Antibody Fv designs against NAD(P)H-dependent oxidoreductase subunit E from Bacillota

Target (subunit E, possibly a single domain, residues unprefixed): MEIQVCIGSGCHLKGAHFVINRLKQLINEHGSEIQIRLKASFCQEHCTEGVVLRINGEIVRRVNMDNVDEVFLAAVRKR

Starting Fv (heavy H: and light L:, each numbered sequentially): VH: EVQLVQSGPELKKPGASVKVSCKASGYTFTDYNMNWVRQAPGQGLEWMGWIDTKTGEATYADDFKGRFVFSLDTSVSTAYLQISSLKAEDTAVYYCEREGSSNNWGQGTLVTVSS VL: DIQVTQSPSSLSASVGDRVTITCITSTDISFVLNWYQQKPGKVPKLLISGADELAPGVPSRFSGSGSGTDFTLTISSLQPEDVATYYCLQGWSGPLTFGQGTKVEIK

In silico complex, binder last:
């Protein structure tokens, strides 16, 4: 499973580094059950729509500390 | 094809103002933020800040708070950099840069401030 | 502000040499560091995003590595067209910060 995080100036003001840190924790907690690659990429389109992830090719917008856990767990369950 | 086309070079005296334009094409302008980067002659790259193209909200690095203003005209997919009260040390090439994979830089605008 | 110290500030190497450029950040920035190339008289061009991912069209002789505070750009076999100034950029938190640049020349 691959998670790409938008890494641009706009994403930082919207809390991308908090989301990255939380994702790293979640990946570590689930690492014995599933292999997950966390990657950075520039501009996933929709950089003006909050923190943007691409999970298994699907764009997820408006990610924040309030919903990142749900986004992650939903993606793990759908594998 | 993504293109960022900047306005031409400017020769100004100290105390004047300048407005650099950056016209975007080949993509949805309000889907991507716009950065501004300065490069003084013979010097390295310096991040000035960025503007959210959907909201118009700008963020500036500390050295660029005050005399430097980012703005937009979304009707023509154009970002602007305005510099007021020009100083000799403002002499530089100014780039607009759309966040993204590769080659999303404007060609640069040389602003020369000379008495 | 996150400080980025790039080394060396310049180097001269022969065609075919392995070239290594480093960036060290004042705080942990995870993998959020990019590398840019600026050839003489040209606009900057993205080489590597997120510490280790080559931008489209970048030759495989370029590679990036590192995480946390220590990052490396490697050119496995220097070519004449690689004469440029190389910059890293931390994208972890604002204000974003370029390294001071490394000028690479052929001797």
């Amino acid at each position: 499973m691959e998670i790409q995080v938008c890494i641009g100036s706009g994403c930082h003001l919207k809390g991308a580094h908090f989301v990255i840190n939380r994702l790293k924790q979640l990946i570590n907690e689930h690492g014995s059950e599933i292999q997950i690659r966390l990657k950075a990429s520039f501009c996933q389109e929709h950089c003006t729509e909050g923190v943007v992830l691409r999970i298994n090719g699907e764009i997820v917008r408006r990610v924040n500390m309030d919903n990142v856990d749900e986004v992650f767990l939903a993606a793990v369950r759908k594998r | 094809e993504v293109q960022l086309v900047q306005s031409g070079p400017e020769l100004k005296k100290p105390g004047a103002s300048v407005k650099v334009s950056c016209k975007a094409s080949g993509y949805t302008f309000t889907d991507y933020n716009m950065n501004w980067v300065r490069q003084a002659p013979g010097q390295g790259l310096e991040w000035m800040g960025w503007i959210d193209t959907k909201t118009g909200e700008a963020t500036y690095a500390d050295d660029f708070k005050g005399r430097f203003v980012f703005s937009l005209d979304t009707s023509v997919s154009t970002a602007y950099l305005q510099i007021s009260s020009l100083k000799a040390e403002d002499t530089a090439v100014y780039y607009c840069e759309r966040e993204g994979s590769s080659n999303n830089w404007g060609q640069g605008t040389l602003v020369t401030v000379s008495s | 502000d996150i400080q980025v110290t790039q080394s060396p500030s310049s180097l001269s190497a022969s065609v075919g040499d392995r070239v290594t450029i480093t960036c060290i950040t004042s705080t942990d920035i995870s993998f959020v560091l990019n590398w840019y190339q600026q050839k003489p008289g040209k606009v900057p061009k993205l080489l590597i995003s997120g510490a280790d991912e080559l931008a489209p069209g970048v030759p495989s002789r370029f590679s990036g590595s590192g995480s946390g505070t220590d990052f490396t750009l490697t050119i496995s076999s220097l070519q004449p067209e690689d004469v440029a100034t190389y910059y890293c950029l931390q994208g972890w938190s604002g204000p974003l910060t370029f390294g001071q640049g490394t000028k690479v020349e052929i001797k």

All structures and binding changes here were predicted by computation, not measured.

Trial 1 changed Y to F at position H:32 and N to R at position H:35, and the binder was predicted to bind worse than the start. H:Y32 had rested against C43 and E45, and H:N35 had hydrogen bonded to S9. The variant could not be placed reliably, though arginine may have been too long for a site beside a small serine.

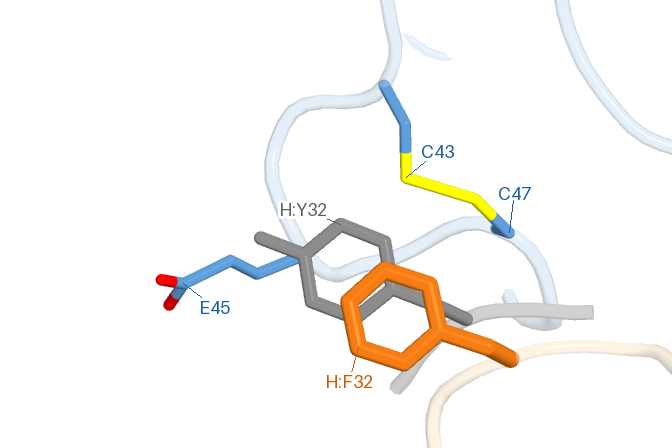
Y to F at position H:32 near C43, E45 and C47, with the old side chain gray, the new one orange and target residues blue. Only one of the repeated predictions is pictured each time, with dashes for its possible hydrogen bonds; only those that persist from model to model count as bonds in the text.

Trial 2 modeled Y to K at position H:32 with W to L at position L:92, which appeared to impair binding. L:W92 had lain against H17, I20 and N21 on a target helix, its backbone hydrogen bonded to H12. Leucine would cover less of that surface, but no dependable structure emerged to show this.

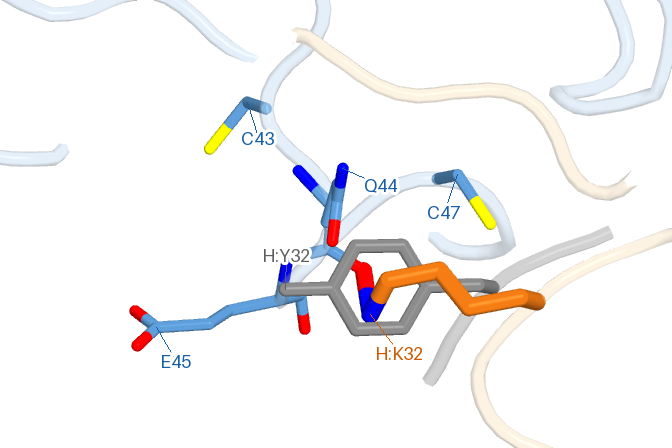
Y to K at position H:32, with target C43, Q44, E45 and C47.

Trial 3 combined N to S at position H:35, G to W at position L:50, E to W at position L:53 and W to S at position L:92. Computationally, it bound far less favorably than the current lead, still the start. The side chains behind a hydrogen bond to S9, a salt bridge to K39 and the helix packing were all replaced, and bulk was added near I7 and A40. The new arrangement was too uncertain to single out a cause.

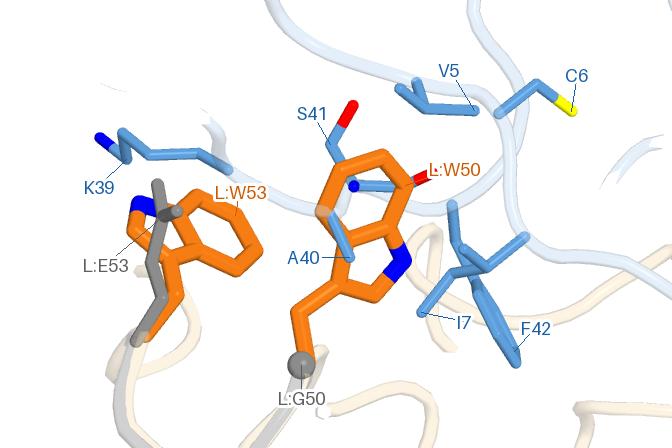
G to W at position L:50 and E to W at position L:53, laid onto the earlier pose, with target V5 to I7 and K39 to F42.

In trial 4, F to A at position L:31 seemed not to matter for predicted binding. The ring had covered I20, L38, K39 and A40, whereas alanine reached only K39. The binder shifted, losing links to K24, E49 and N21, while H:D31 gained hydrogen bonds to H46 and T48 and L:V32 met A40. These gains may have offset the losses.

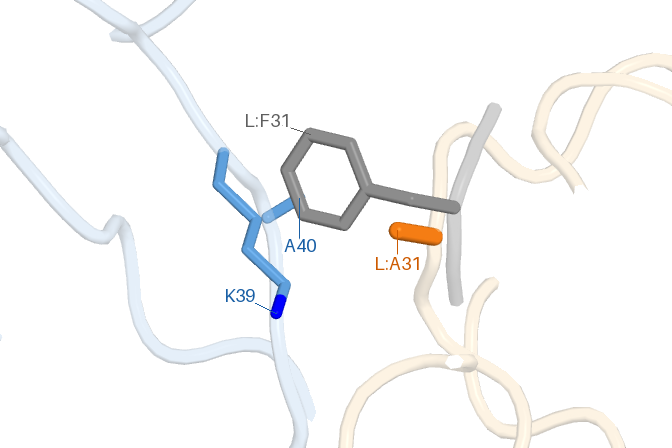
F to A at position L:31, with the old binder laid onto the new pose, beside target K39 and A40.

In trial 5, the predicted outcome for T to V at position H:59 was a wash against the current lead. Both of these similarly shaped side chains leaned on L13, so the threonine hydroxyl was apparently dispensable.

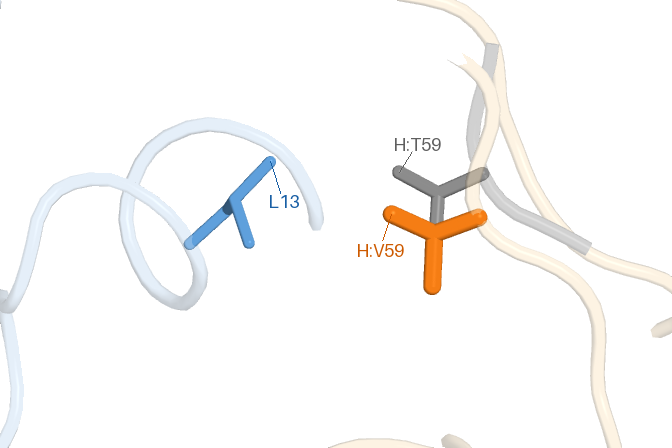
T to V at position H:59, with target L13.

In trial 6, Y to H at position H:32 with E to D at position H:99 was neutral for modeled binding. Histidine only grazed the target around C43 to T48. H:E99 had fitted against G8, S9 and C43 and hydrogen bonded to S9 and G10, while the shorter aspartate kept just a backbone bond to S9. The thinner contacts did not explain the unchanged result.

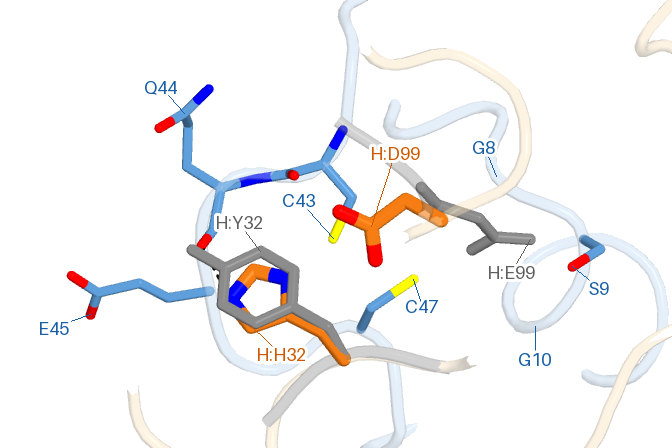
E to D at position H:99 and Y to H at position H:32, with target G8 to G10, C43 to E45 and C47.

Given Y to W at position H:32 and S to N at position L:93 in trial 7, the binder was expected to bind no differently. The larger ring added Q44 and C47 to the tyrosine's contacts, and H:S101 gained a hydrogen bond to Q44. L:93 traded a faint touch on H12 for one on H17. Covering more of this loop evidently offered little.

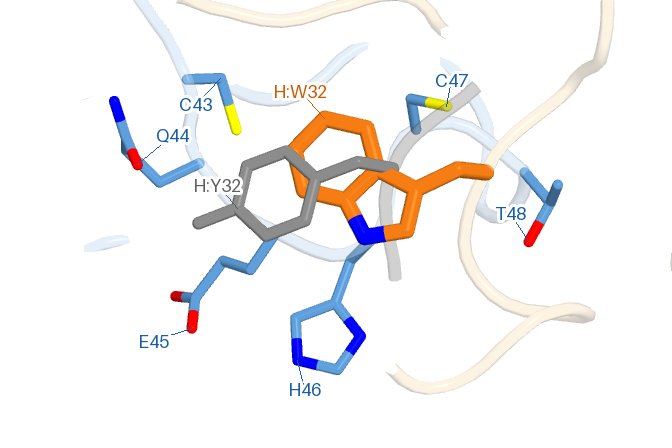
Y to W at position H:32, with target C43 to T48.

Trial 8 modeled T to G at position H:30, which appeared to leave binding unaffected. The hydrogen bond to T48 came from the backbone, so glycine kept it. H:S101 again bonded to Q44.

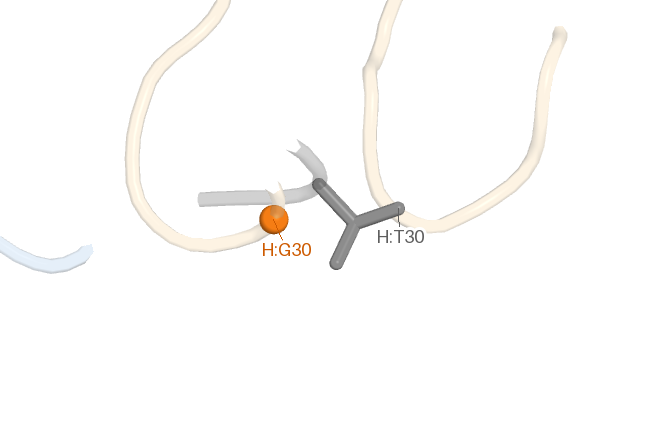
T to G at position H:30, with no target residue close enough to draw.

Trial 9 carried Y to D at position H:32 and F to W at position L:31, and in the computation it bound comparably to the current lead. Aspartate merely brushed E45, and tryptophan covered the same patch as phenylalanine. H:D31 gained a hydrogen bond to H46 as H:T30 lost its bond to T48. A ring at H:32 thus looked optional.

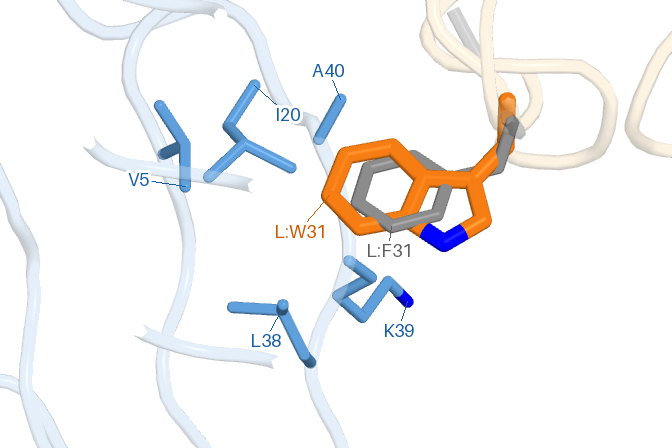
F to W at position L:31, with target V5, I20, L38, K39 and A40.

In trial 10, G to E at position L:91 with W to T at position L:92 seemed to hurt predicted binding badly. The pair put a charge where glycine had skimmed H12 and removed the ring from the neighboring helix surface. Either could have been responsible, and the model settled on no credible complex.

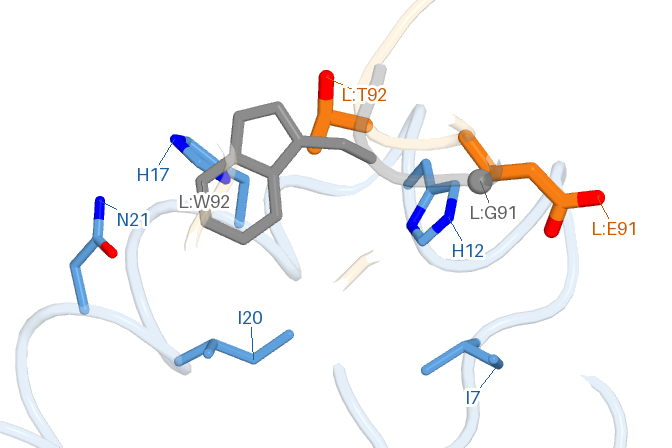
W to T at position L:92 and G to E at position L:91, with target I7, H12, H17, I20 and N21.

Trial 11 changed D to W at position H:52, E to Y at position H:99, V to S at position L:32 and G to I at position L:50. The predicted outcome was a large loss against the current lead. The old residues had supplied a salt bridge to K14, hydrogen bonds to S9 and G10, and nonpolar contact with I7. Their replacements were poorly suited to those roles, though the new contacts could not be resolved.

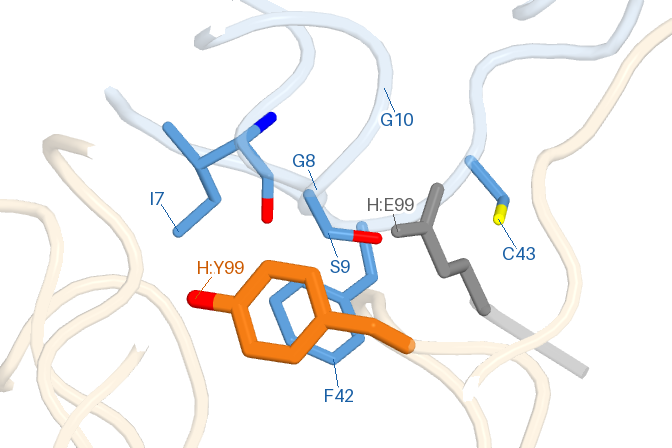
E to Y at position H:99, laid onto the earlier pose, with target I7 to G10, F42 and C43.

Trial 12 changed Y to H at position H:32, N to A at position H:33, T to D at position H:59 and E to R at position H:99, a set that was strongly detrimental to modeled binding. No trustworthy placement was found. H:H32 had been tolerated earlier and H:N33 had made only light contact. Likelier causes were a charge beside nonpolar L13, or arginine replacing a carboxylate that accepted hydrogen bonds from the S9 and G10 backbone.

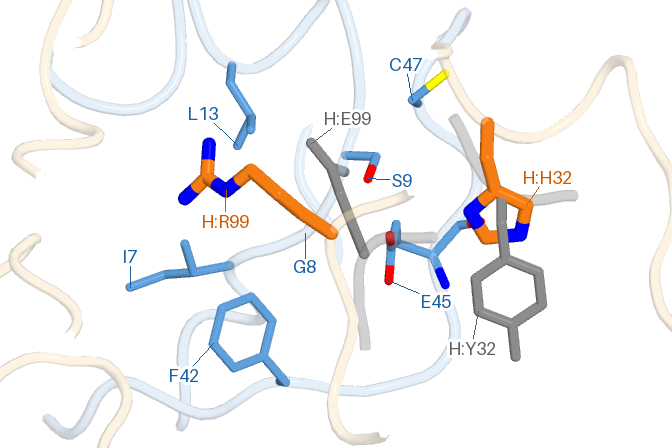
E to R at position H:99 and Y to H at position H:32, with target I7 to S9, L13, F42, E45 and C47.

With E to Y at position L:53 and L to F at position L:96 in trial 13, the binder was expected to bind about as before. Tyrosine gave up the K39 salt bridge and lay against S41. Phenylalanine extended the leucine's contact with S9 to G8 and H12, so a gain there may have balanced the lost charge pair.

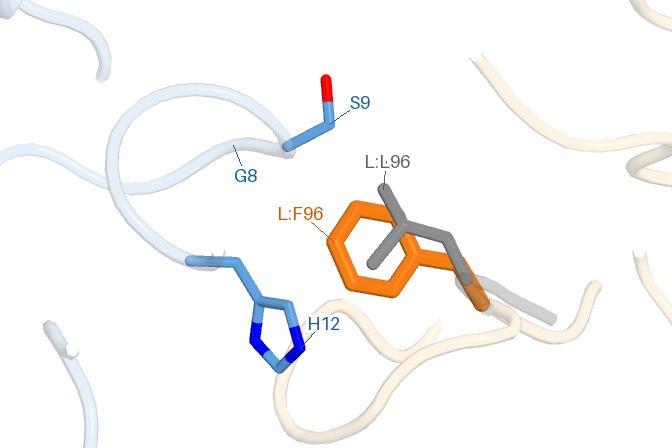
L to F at position L:96, with target G8, S9 and H12.

Trial 14 modeled E to H at position H:99 with W to H at position L:92, which appeared to impair binding severely. Histidine offered neither the negative charge that had faced S9 and G10 nor the broad ring that had covered I20. With the structure uncertain, the two effects could not be separated.

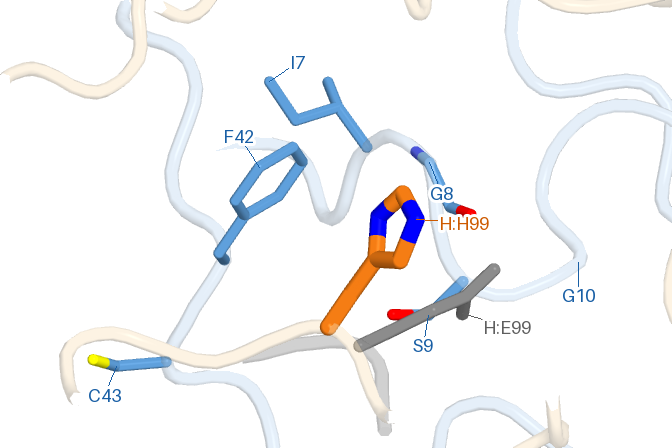
E to H at position H:99, with target I7 to G10, F42 and C43.

Trial 15 carried D to E at position L:52 and G to M at position L:91. Computationally, it bound more favorably than the current lead and replaced it. Neither acid at L:52 held a steady contact, and methionine reached lightly toward I7, G8 and L13, where glycine had only skimmed H12. It may have filled a gap, but heavy chain contacts with E45, S9 and E49 were lost, and the contacts did not clearly explain the gain.

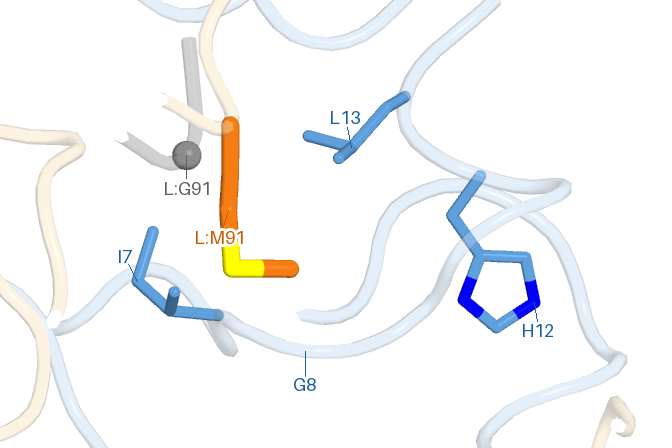
G to M at position L:91, with target I7, G8, H12 and L13.

In trial 16, L to I at position L:96 seemed to help predicted binding and was carried forward. Leucine in the current lead had hardly reached L13, whereas isoleucine sat against H12. H:N35 and H:W50 regained S9 and the L:W92 backbone bonded to H17, while H:K54 let go of T48. The different branching probably seated the binder better around S9 and H12.

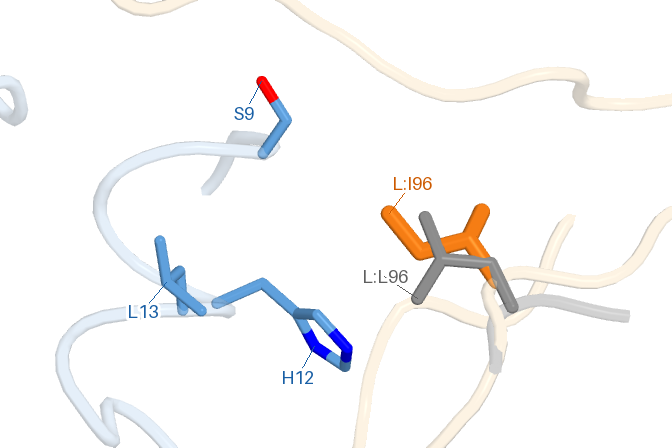
L to I at position L:96, with target S9, H12 and L13.

Trial 17 changed Y to D at position H:32, S to K at position H:101, G to L at position L:94 and I to W at position L:96. The predicted outcome was a gain, and this became the current lead. L:W96 spanned G8, S9 and H12, and L:L94 replaced a backbone bond to H12 with side chain packing. H:K101, whose serine had grazed Q44, lay against F42, as did L:M91, while H:D32 gave up the tyrosine's hold on Q44. H:N33 took over the S9 hydrogen bond from H:N35, L:E53 bonded to S41, and some contact with H17 was lost. Fuller enclosure of H12 and F42 was a plausible cause, but no change was isolated.

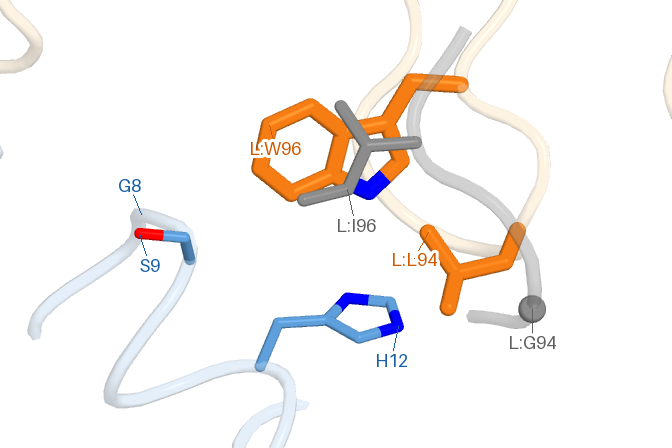
I to W at position L:96 and G to L at position L:94, with target G8, S9 and H12.

In trial 18, E to D at position H:99 with S to Q at position L:30 was detrimental to modeled binding. Glutamine reached K24 and hydrogen bonded to it. Aspartate kept the bonds to S9 but lost F42, H:K101 moved from F42 to Q44, and the L:E53 bond to S41 disappeared, although L:N34 met F42. Since aspartate had been tolerated in trial 6, any cost probably depended on the new packing around F42.

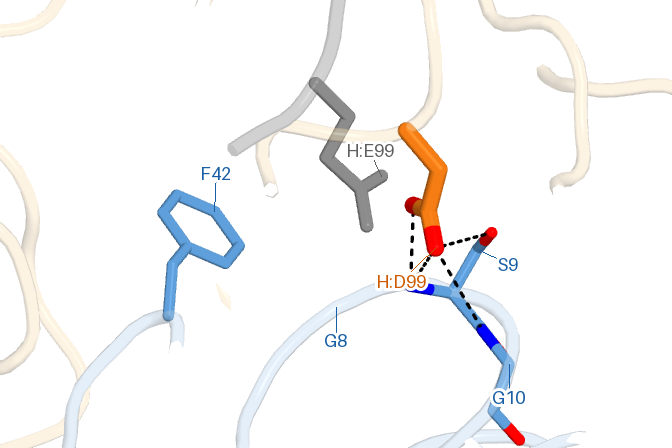
E to D at position H:99, with target G8, S9, G10 and F42.

The best design came from trial 17 and kept the changes from trials 15 and 16, with L:96 ending as tryptophan. It was predicted to bind far better than the start, with moderate confidence in its interface.

Final Fv: VH: EVQLVQSGPELKKPGASVKVSCKASGYTFTDDNMNWVRQAPGQGLEWMGWIDTKTGEATYADDFKGRFVFSLDTSVSTAYLQISSLKAEDTAVYYCEREGKSNNWGQGTLVTVSS VL: DIQVTQSPSSLSASVGDRVTITCITSTDISFVLNWYQQKPGKVPKLLISGAEELAPGVPSRFSGSGSGTDFTLTISSLQPEDVATYYCLQMWSLPWTFGQGTKVEIK

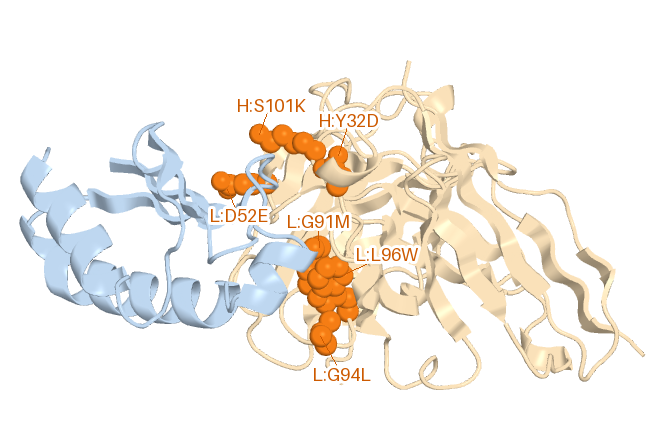
The final complex, with the target pale blue, the binder pale orange and side chains differing from the start as orange spheres.

Overall, the predictions favored a binder that enclosed G8, S9, H12 and F42. That meant glutamate at H:99 and asparagine at H:33 for hydrogen bonds to S9, large rings at H:50 and L:96, and long or nonpolar side chains at L:91, L:94 and H:101, though most of these were never tested alone. Tryptophan at L:92 covered the helix at H17, I20 and N21. At the edge, L:F31 covered I20 and the L38 to A40 strand, and L:E52 and L:E53 met R37 and S41, while H:30, H:32 and L:31 tolerated very different side chains. The predictions argued against a smaller residue at L:92, a ring or positive charge at H:99 and, less firmly, replacing H:N35, with the caveat that each was tried only alongside other changes.